Scientist: The target is a YjbQ family protein from Anaerolineae, possibly just one domain of it: MVVTQEFHLSTEGYCDIHNITEAVAAAVQASGLNQGIATVFTPSATSAITTVEYESGMLADFEDFFERVAAQAWEYKHNQRWHDGNGFSHVRAALLGPSLSVPFTNKRLMLGTWQQIVFIDFDNRRRSRKVIIQLIGD

The starting nanobody is: DVQLVESGGGVVQPGGSLRLSCVASGYTSSFSSVGWYRQAPGKEREKVAHIYTGGTITYADSAKGRFTISRDESKNTVYLQMNSLRPEDTAAYYCRARFRSLLGIYWGQGTLVTVSS

In silico complex, binder last:
């Protein structure tokens, strides 16, 4: 059985990291499924989904890390082609990826105790973002 | 309740200087990262200068050599020294920060800089 849900969130850009664990857990509960796989997906080339321990030190380290590996001020060919100034956001999003799969059983995500699902907006502006949660199971 | 309050904006002639300040209040955690962003009328907000958690400082190309970001941790304050100001520097300037003990990104309300003859 396949159940598809979505939700929206407002973001500030510039490595804005949101804990979406409760939204994904609520989707599992609302699905009527007992066990299966939850796919969490951002339909955007400038945002990403992963897991972290959601605490202020990790969030700051992550922001610092992305500046070191894909600096905002780098000369991106994307910016030269499209003049939108956000080549860094596309590169960062692609490095991290737009989705992850989380197994669930007994209507609960099989996350570790200190493991949270996060949505990251790398873009250079405020946005309204959509997250798709597709569940497959029984 | 955490607030970022910018000050030091004003009207200045081309070639002039201004020093912007941003003070964090309402909570005593130090900045984990802090920077200055600006938005000119009709344009997107852009980074001007930023101090990251590891101490790395970055500047926009338009600011390099003219602007200097610094902070005073004892006063929970970040500064932007702006020299050799040009008309294209006219914008609202915003402070943006993360704090060591808080989640989320905080923005100030802005201070206006006008560079005109």
């Amino acid at each position: 059985m396949v159940v598809t849900q979505e939700f929206h969130l407002s973001t500030e850009g510039y490595c804005d990291i949101h804990n979406i664990t409760e939204a994904v857990a609520a989707a599992v509960q609302a699905s009527g499924l007992n066990q299966g796989i939850a796919t969490v997906f951002t339909p955007s080339a400038t945002s990403a989904i992963t897991t972290v321990e959601y605490e202020s030190g990790m969030l700051a380290d992550f922001e610092d890390f992305f500046e070191r590996v894909a600096a905002q001020a780098w000369e991106y060919k994307h910016n030269q082609r499209w003049h939108d100034g956000n080549g860094f956001s596309h590169v960062r999003a692609a490095l991290l990826g737009p989705s992850l799969s989380v197994p669930f059983t007994n209507k609960r995500l099989m996350l570790g105790t200190w493991q949270q699902i996060v949505f990251i907006d790398f873009d250079n502006r405020r946005r309204s973002r959509k997250v798709i949660i597709q569940l497959i199971g029984d | 309740d955490v607030q970022l309050v910018e000050s030091g904006g004003g009207v200045v002639q081309p070639g002039g200087s201004l020093r912007l300040s941003c003070v964090a209040s309402g909570y005593t955690s130090s900045f984990s990262s802090v920077g200055w962003y600006r938005q000119a009328p009709g344009k997107e907000r852009e980074k001007v200068a930023h101090i990251y958690t590891g101490g790395t400082i970055t500047y926009a190309d338009s600011a390099k050599g003219r602007f200097t970001i610094s902070r005073d941790e004892s006063k929970n304050t970040v500064y932007l020294q702006m020299n050799s100001l040009r008309p294209e520097d006219t914008a609202a300037y915003y402070c943006r920060a993360r704090f060591r003990s808080l989640l989320g990104i905080y923005w100030g309300q802005g201070t206006l800089v006008t560079v005109s003859s």

Colleague: All the structures and binding changes here are computer predictions, not measurements.

Scientist: Numbering sequentially along each chain, what does p.Arg98Asn do in the binder's CDR3?

Colleague: Arg98 forms a salt bridge with target Glu63 and a hydrogen bond to the backbone of target Cys15. Predicted binding is sharply reduced, and the model cannot place the binder reliably. Asparagine is probably too short to link that helix and strand, and it has no charge to offer the glutamate.

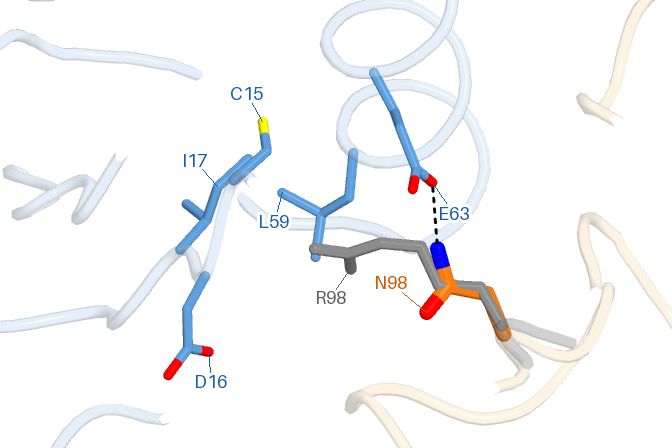
The p.Arg98Asn replacement near target Cys15 and Glu63, with the old side chain gray, the new one orange and target residues blue. Here and below, any dashes link polar atoms that lie close in one sampled model; the text counts only contacts that most of the models share.

Scientist: And p.Ser101Gln, in the same loop?

Colleague: Ser101 only grazes target Ser56. Predicted binding is essentially unchanged. Glutamine is just as peripheral, so its extra length seems to find no partner.

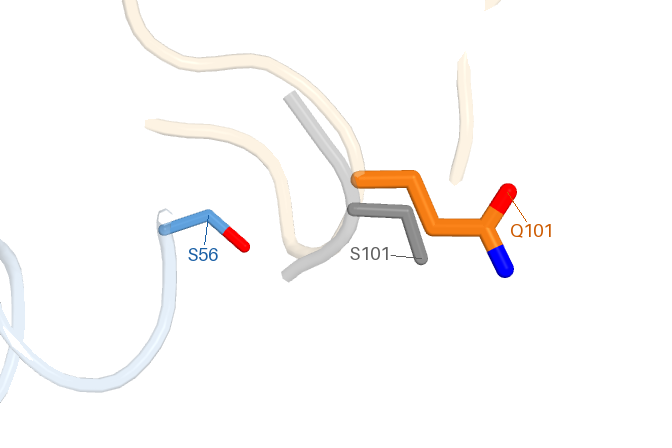
The p.Ser101Gln replacement with target Ser56.

Scientist: What about p.Thr53Val in CDR2?

Colleague: Thr53 rests against Ala60 on the target's helix. This variant is predicted to bind more tightly and becomes the baseline. Valine keeps that contact and adds one with target Asp64. Exchanging a hydroxyl for a methyl preserves the branched shape and probably suits the nonpolar alanine better.

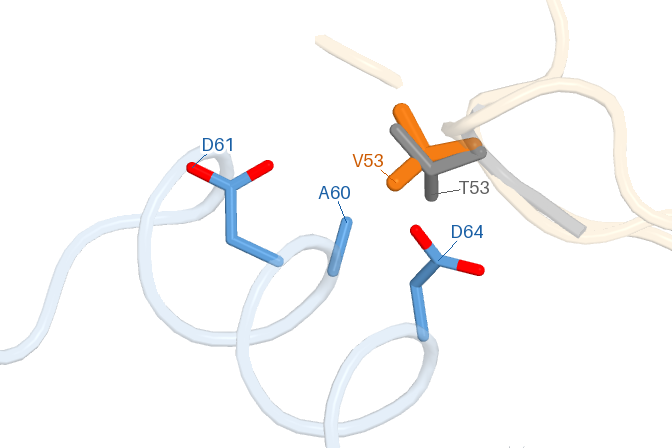
The p.Thr53Val replacement with target Ala60, Asp61 and Asp64.

Scientist: How does p.Ser101Arg compare with that baseline?

Colleague: Here again the serine hardly reaches target Ser56. Predicted binding stays about level. Arginine gains no salt bridge, which suggests that positive charge offers little without an acidic partner in position.

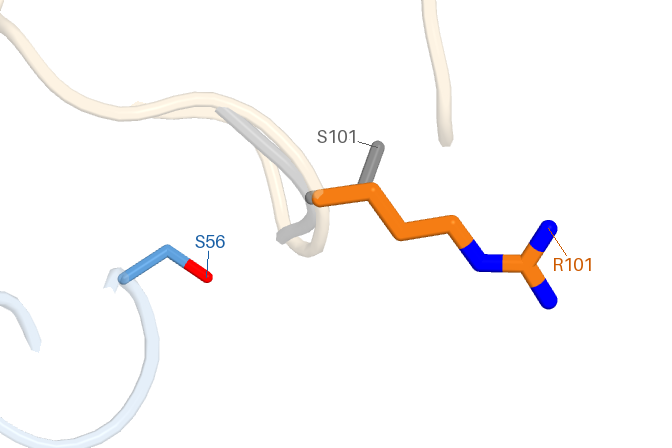
The p.Ser101Arg replacement with target Ser56.

Scientist: And p.Arg100Met next door?

Colleague: The backbone of CDR3's Arg100 makes a hydrogen bond to target Ser56. Binding is predicted to be much the same. Methionine keeps that bond, which likely explains why the charge is dispensable.

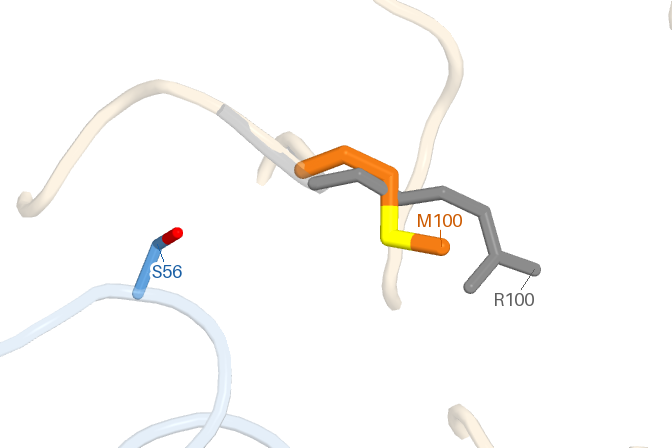
The p.Arg100Met replacement with target Ser56.

Scientist: What happens with p.Leu103Thr, also in CDR3?

Colleague: Leu103 lies against the target's loop residues Tyr54 and Glu55. The replacement is predicted to strengthen binding, so it joins Val53 in the baseline. Threonine keeps both contacts and also meets target Leu59. Its compact, branched side chain may settle more closely where the loop meets the helix.

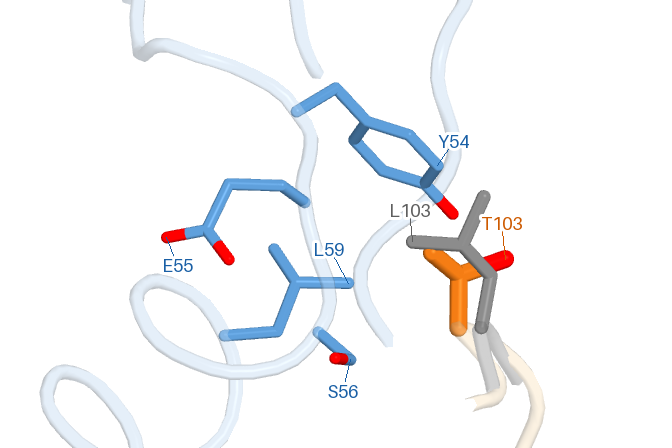
The p.Leu103Thr replacement with target Tyr54, Glu55 and Leu59.

Scientist: Then p.Thr103Ser?

Colleague: Starting from threonine's contacts with target Tyr54, Glu55 and Leu59, predicted binding is reduced, and Thr103 stays. Serine holds on to Tyr54 alone. Both residues have a hydroxyl, so threonine's methyl appears to supply the extra packing.

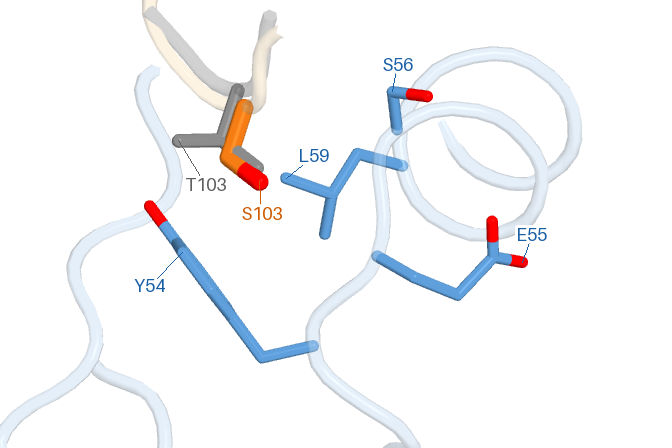
The p.Thr103Ser replacement with target Tyr54, Glu55 and Leu59.

Scientist: What about p.Ser33Lys in CDR1 together with p.Phe99Leu in CDR3?

Colleague: Ser33 donates a hydrogen bond to target Glu63, while Phe99 merely brushes target Ser56. The pair is predicted to weaken binding greatly, leaving no trustworthy arrangement of the complex. Lysine might crowd a glutamate already paired with binder Arg96 and Arg98, or Phe99 might support its own loop. This variant cannot separate the two.

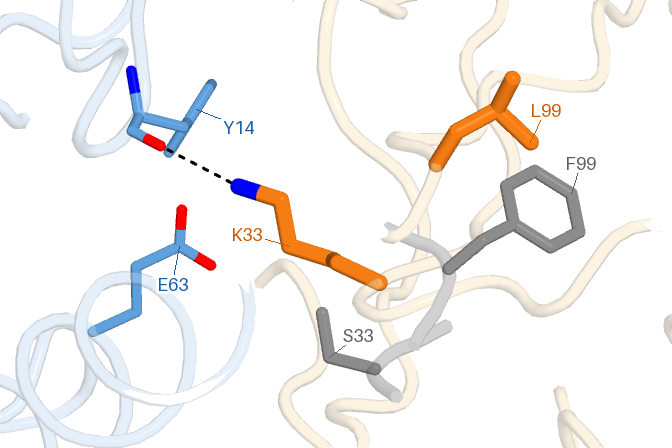
The p.Ser33Lys and p.Phe99Leu replacements with target Tyr14 and Glu63.

Scientist: How does p.Arg100Lys fare?

Colleague: Arg100 reaches target Ser56 through its main chain. Predicted binding is effectively unchanged. Lysine preserves the hydrogen bond, as methionine does, so the side chain seems to matter little.

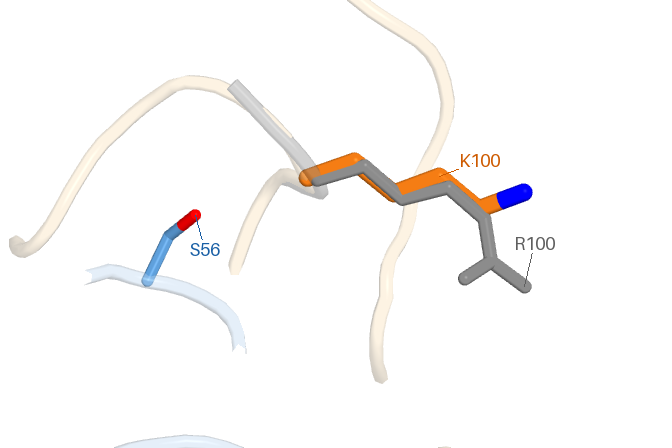
The p.Arg100Lys replacement with target Ser56.

Scientist: And p.Thr58Asn in CDR2?

Colleague: Thr58 sits against Glu67 on the target's helix. The variant is predicted to bind more weakly, so threonine remains. Asparagine keeps the contact and even adds a hydrogen bond to Glu67, so the contacts don't explain the loss. One possibility is that branched threonine better supports the binder's local shape.

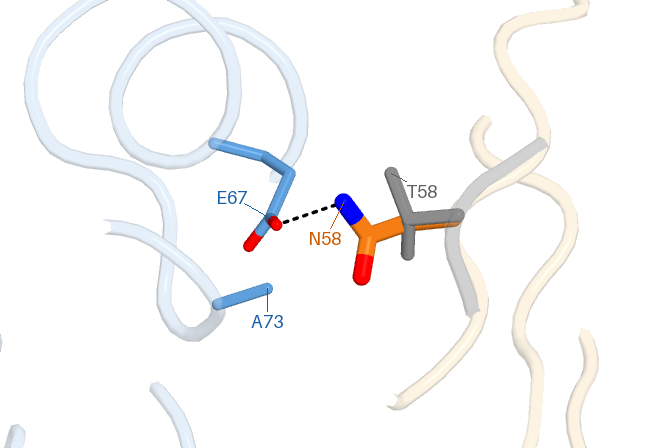
The p.Thr58Asn replacement with target Glu67 and Ala73.

Scientist: What does p.Ser101Ala do?

Colleague: It removes the hydroxyl from a serine that scarcely meets target Ser56. Predicted binding holds steady. Alanine is equally marginal, and with glutamine and arginine also tolerated, this position appears indifferent to size and charge.

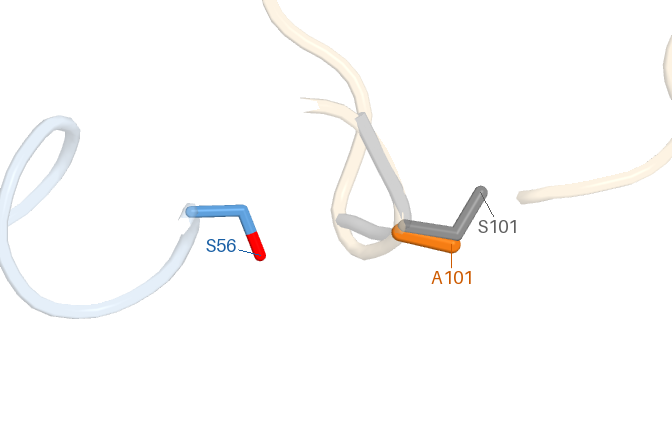
The p.Ser101Ala replacement with target Ser56.

Scientist: What about combining p.Val53Glu and p.Phe99Tyr?

Colleague: Val53 nestles against target Ala60 and Asp64, and Phe99 skims target Ser56. Predicted binding is greatly reduced. Tyr99 stays peripheral, while Glu53 touches only Ala60.

The binder's framework contacts shift too. Glu44 leaves target Arg125, and Arg45 loses its backbone hydrogen bond to target Tyr14. Binder Lys47 gives up its salt bridge with target Glu67, gaining contact with target Tyr14 and a hydrogen bond to target Gln72. Repulsion between Glu53 and the acidic helix is plausible, though the tyrosine may contribute.

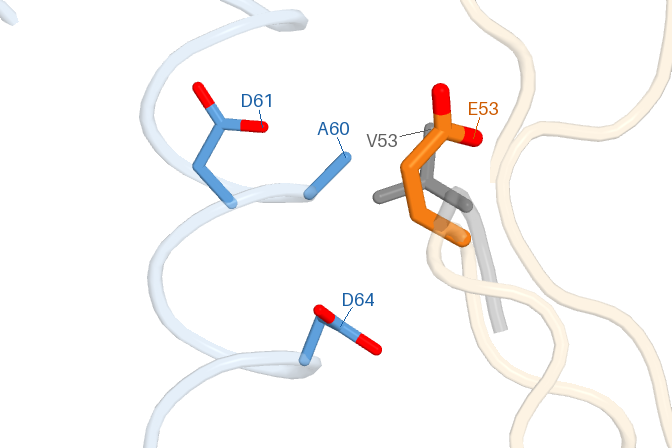
The p.Val53Glu replacement with target Ala60, Asp61 and Asp64.

Scientist: And p.Ser33Arg with p.Ile105Val?

Colleague: Ser33 has its hydrogen bond to target Glu63, and CDR3's Ile105 leans on Asp16 in a target strand. Together the replacements are predicted to diminish binding severely, and the binder's placement becomes uncertain. As with lysine, a long side chain at 33 may not fit, but neither is tested alone, and valine could also cost packing.

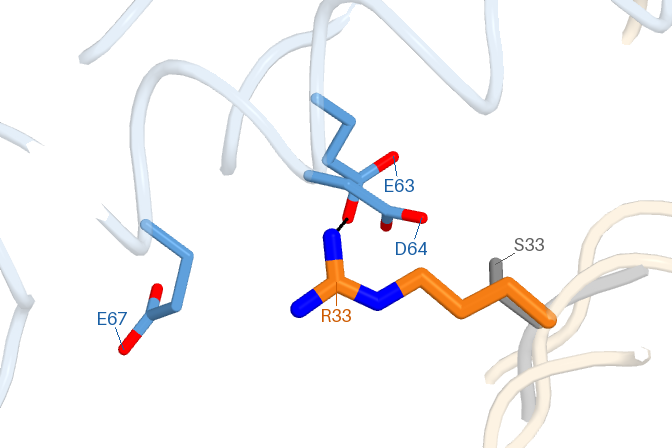
The p.Ser33Arg replacement with target Glu63, Asp64 and Glu67.

Scientist: What does p.Val53Arg do by itself?

Colleague: It replaces the valine lying against target Ala60 and Asp64. Binding is predicted to weaken, so Val53 stays. Arginine touches target Gly57, Ala60 and Asp61, with a hydrogen bond to the Gly57 backbone and a salt bridge to Asp61. Binder His50 also gains a hydrogen bond to target Glu63. The Asp64 contact disappears, however, and the new bonds may not repay the loss of valine's snug fit and the cost of ordering a flexible side chain.

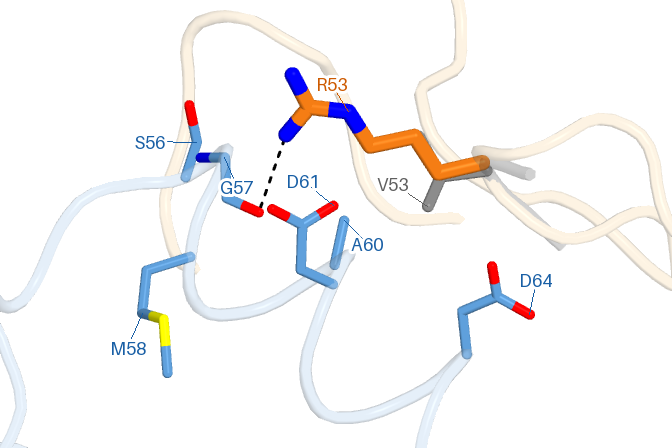
The p.Val53Arg replacement with target Gly57, Ala60, Asp61 and Asp64.

Scientist: And p.Ser32Arg in CDR1?

Colleague: Ser32 makes only glancing contact with target Ala60. This variant is predicted to bind more weakly and is set aside. Arginine presses against Ala60 and forms a hydrogen bond to target Ser56, so the contacts give no clear reason. Drawing a charged group out of water without a salt bridge could be costly.

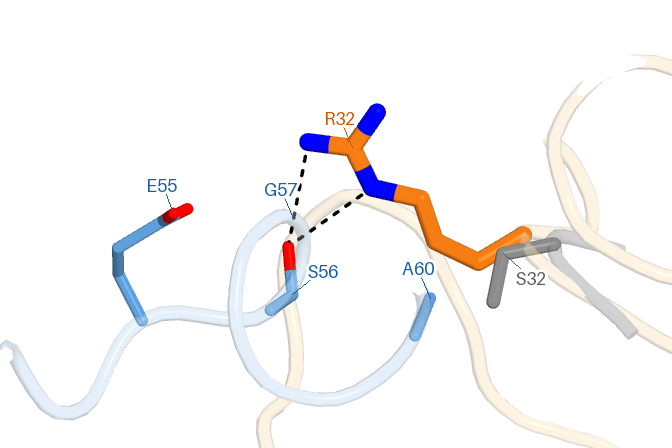
The p.Ser32Arg replacement with target Ser56 and Ala60.

Scientist: How about p.Val53Asp with p.Arg98His?

Colleague: Val53 covers target Ala60 and Asp64, while Arg98 links target Glu63 and the Cys15 backbone. Predicted binding falls steeply, and no dependable model of the complex emerges. Aspartate brings negative charge to an acidic helix, and histidine is shorter than arginine and mostly neutral. The asparagine variant suggests that losing Arg98 could suffice, but either replacement may hurt.

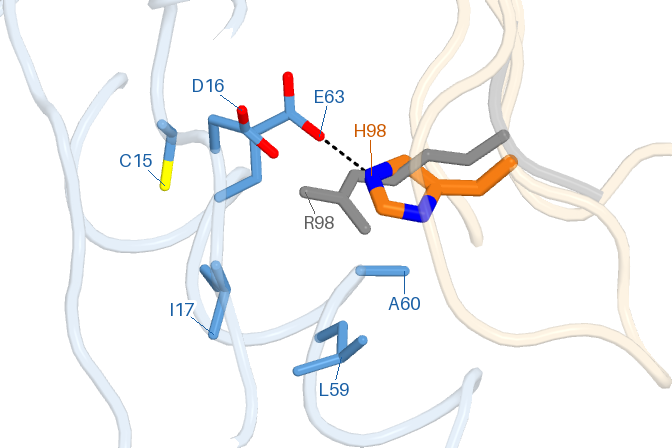
The p.Arg98His replacement with target Cys15 and Glu63.

Scientist: And p.Leu102Phe with p.Ile105Leu, both in CDR3?

Colleague: Leu102 is barely in reach of target Ser56, and Ile105 rests on target Asp16. The pair is predicted to boost binding, and both enter the baseline. Phe102 remains peripheral and Leu105 still meets Asp16, so the contacts leave the gain unexplained. Subtler packing or loop shape may be responsible, and neither replacement can take the credit alone.

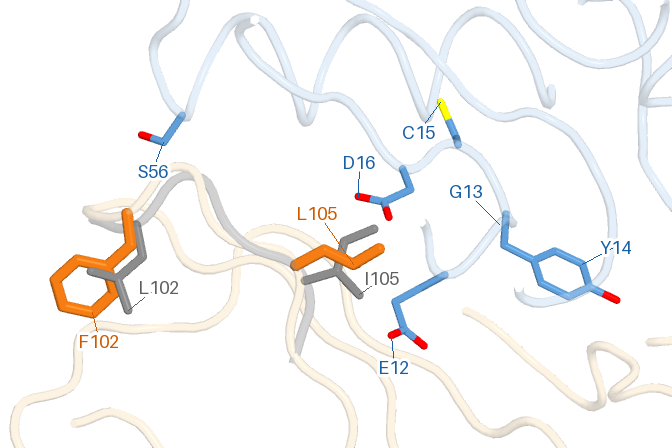
The p.Leu102Phe and p.Ile105Leu replacements with target Asp16 and Ser56.

Scientist: Which design is best overall?

Colleague: The one carrying p.Thr53Val, p.Leu102Phe, p.Leu103Thr and p.Ile105Leu. It is predicted to bind far more tightly than the start, with a confidently modelled interface.

Its sequence is: DVQLVESGGGVVQPGGSLRLSCVASGYTSSFSSVGWYRQAPGKEREKVAHIYVGGTITYADSAKGRFTISRDESKNTVYLQMNSLRPEDTAAYYCRARFRSFTGLYWGQGTLVTVSS

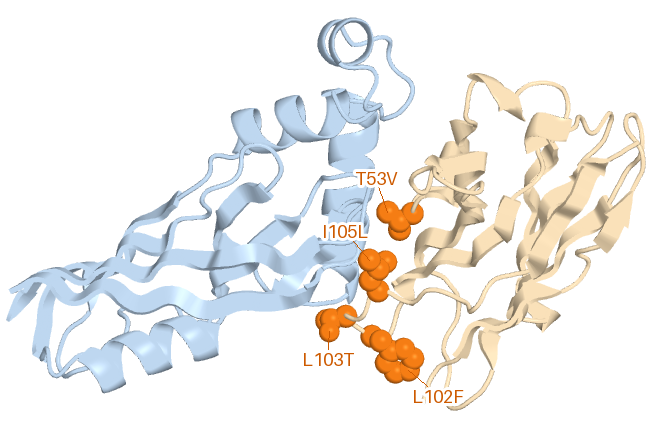
The final complex, with the target pale blue, the binder pale orange and the side chains that differ from the start as orange spheres.

Scientist: So what does this target want from a binder?

Colleague: The predictions favor keeping the polar network around target Glu63: binder Ser33, Arg96 and Arg98, with the arginines also bonding to the backbone of target Tyr14 and Cys15. Only Arg98 is tested alone. Binder Tyr52 lies along the same helix, framework Lys47 pairs with target Glu67, and framework Tyr37, Arg45 and Trp107 engage the target's Glu12 to Tyr14 loop, though none of these is varied.

Around that network, they favor compact, branched side chains: binder Val53 against target Ala60 and Asp64, Thr103 against target Tyr54, Glu55 and Leu59, and Thr58 against target Glu67. Leu105 beside target Asp16 is favored together with Phe102. Binder positions 100 and 101 tolerate every replacement tried.

They argue against shortening binder Arg98, shrinking Thr103 to serine, or putting asparagine at 58 or arginine at 32 or 53. Less certainly, because these come only in pairs, they disfavor long basic residues at 33 and acidic ones at 53. Even on this acidic surface, predicted binding appears to gain more from close fit than from added charges or hydrogen bonds.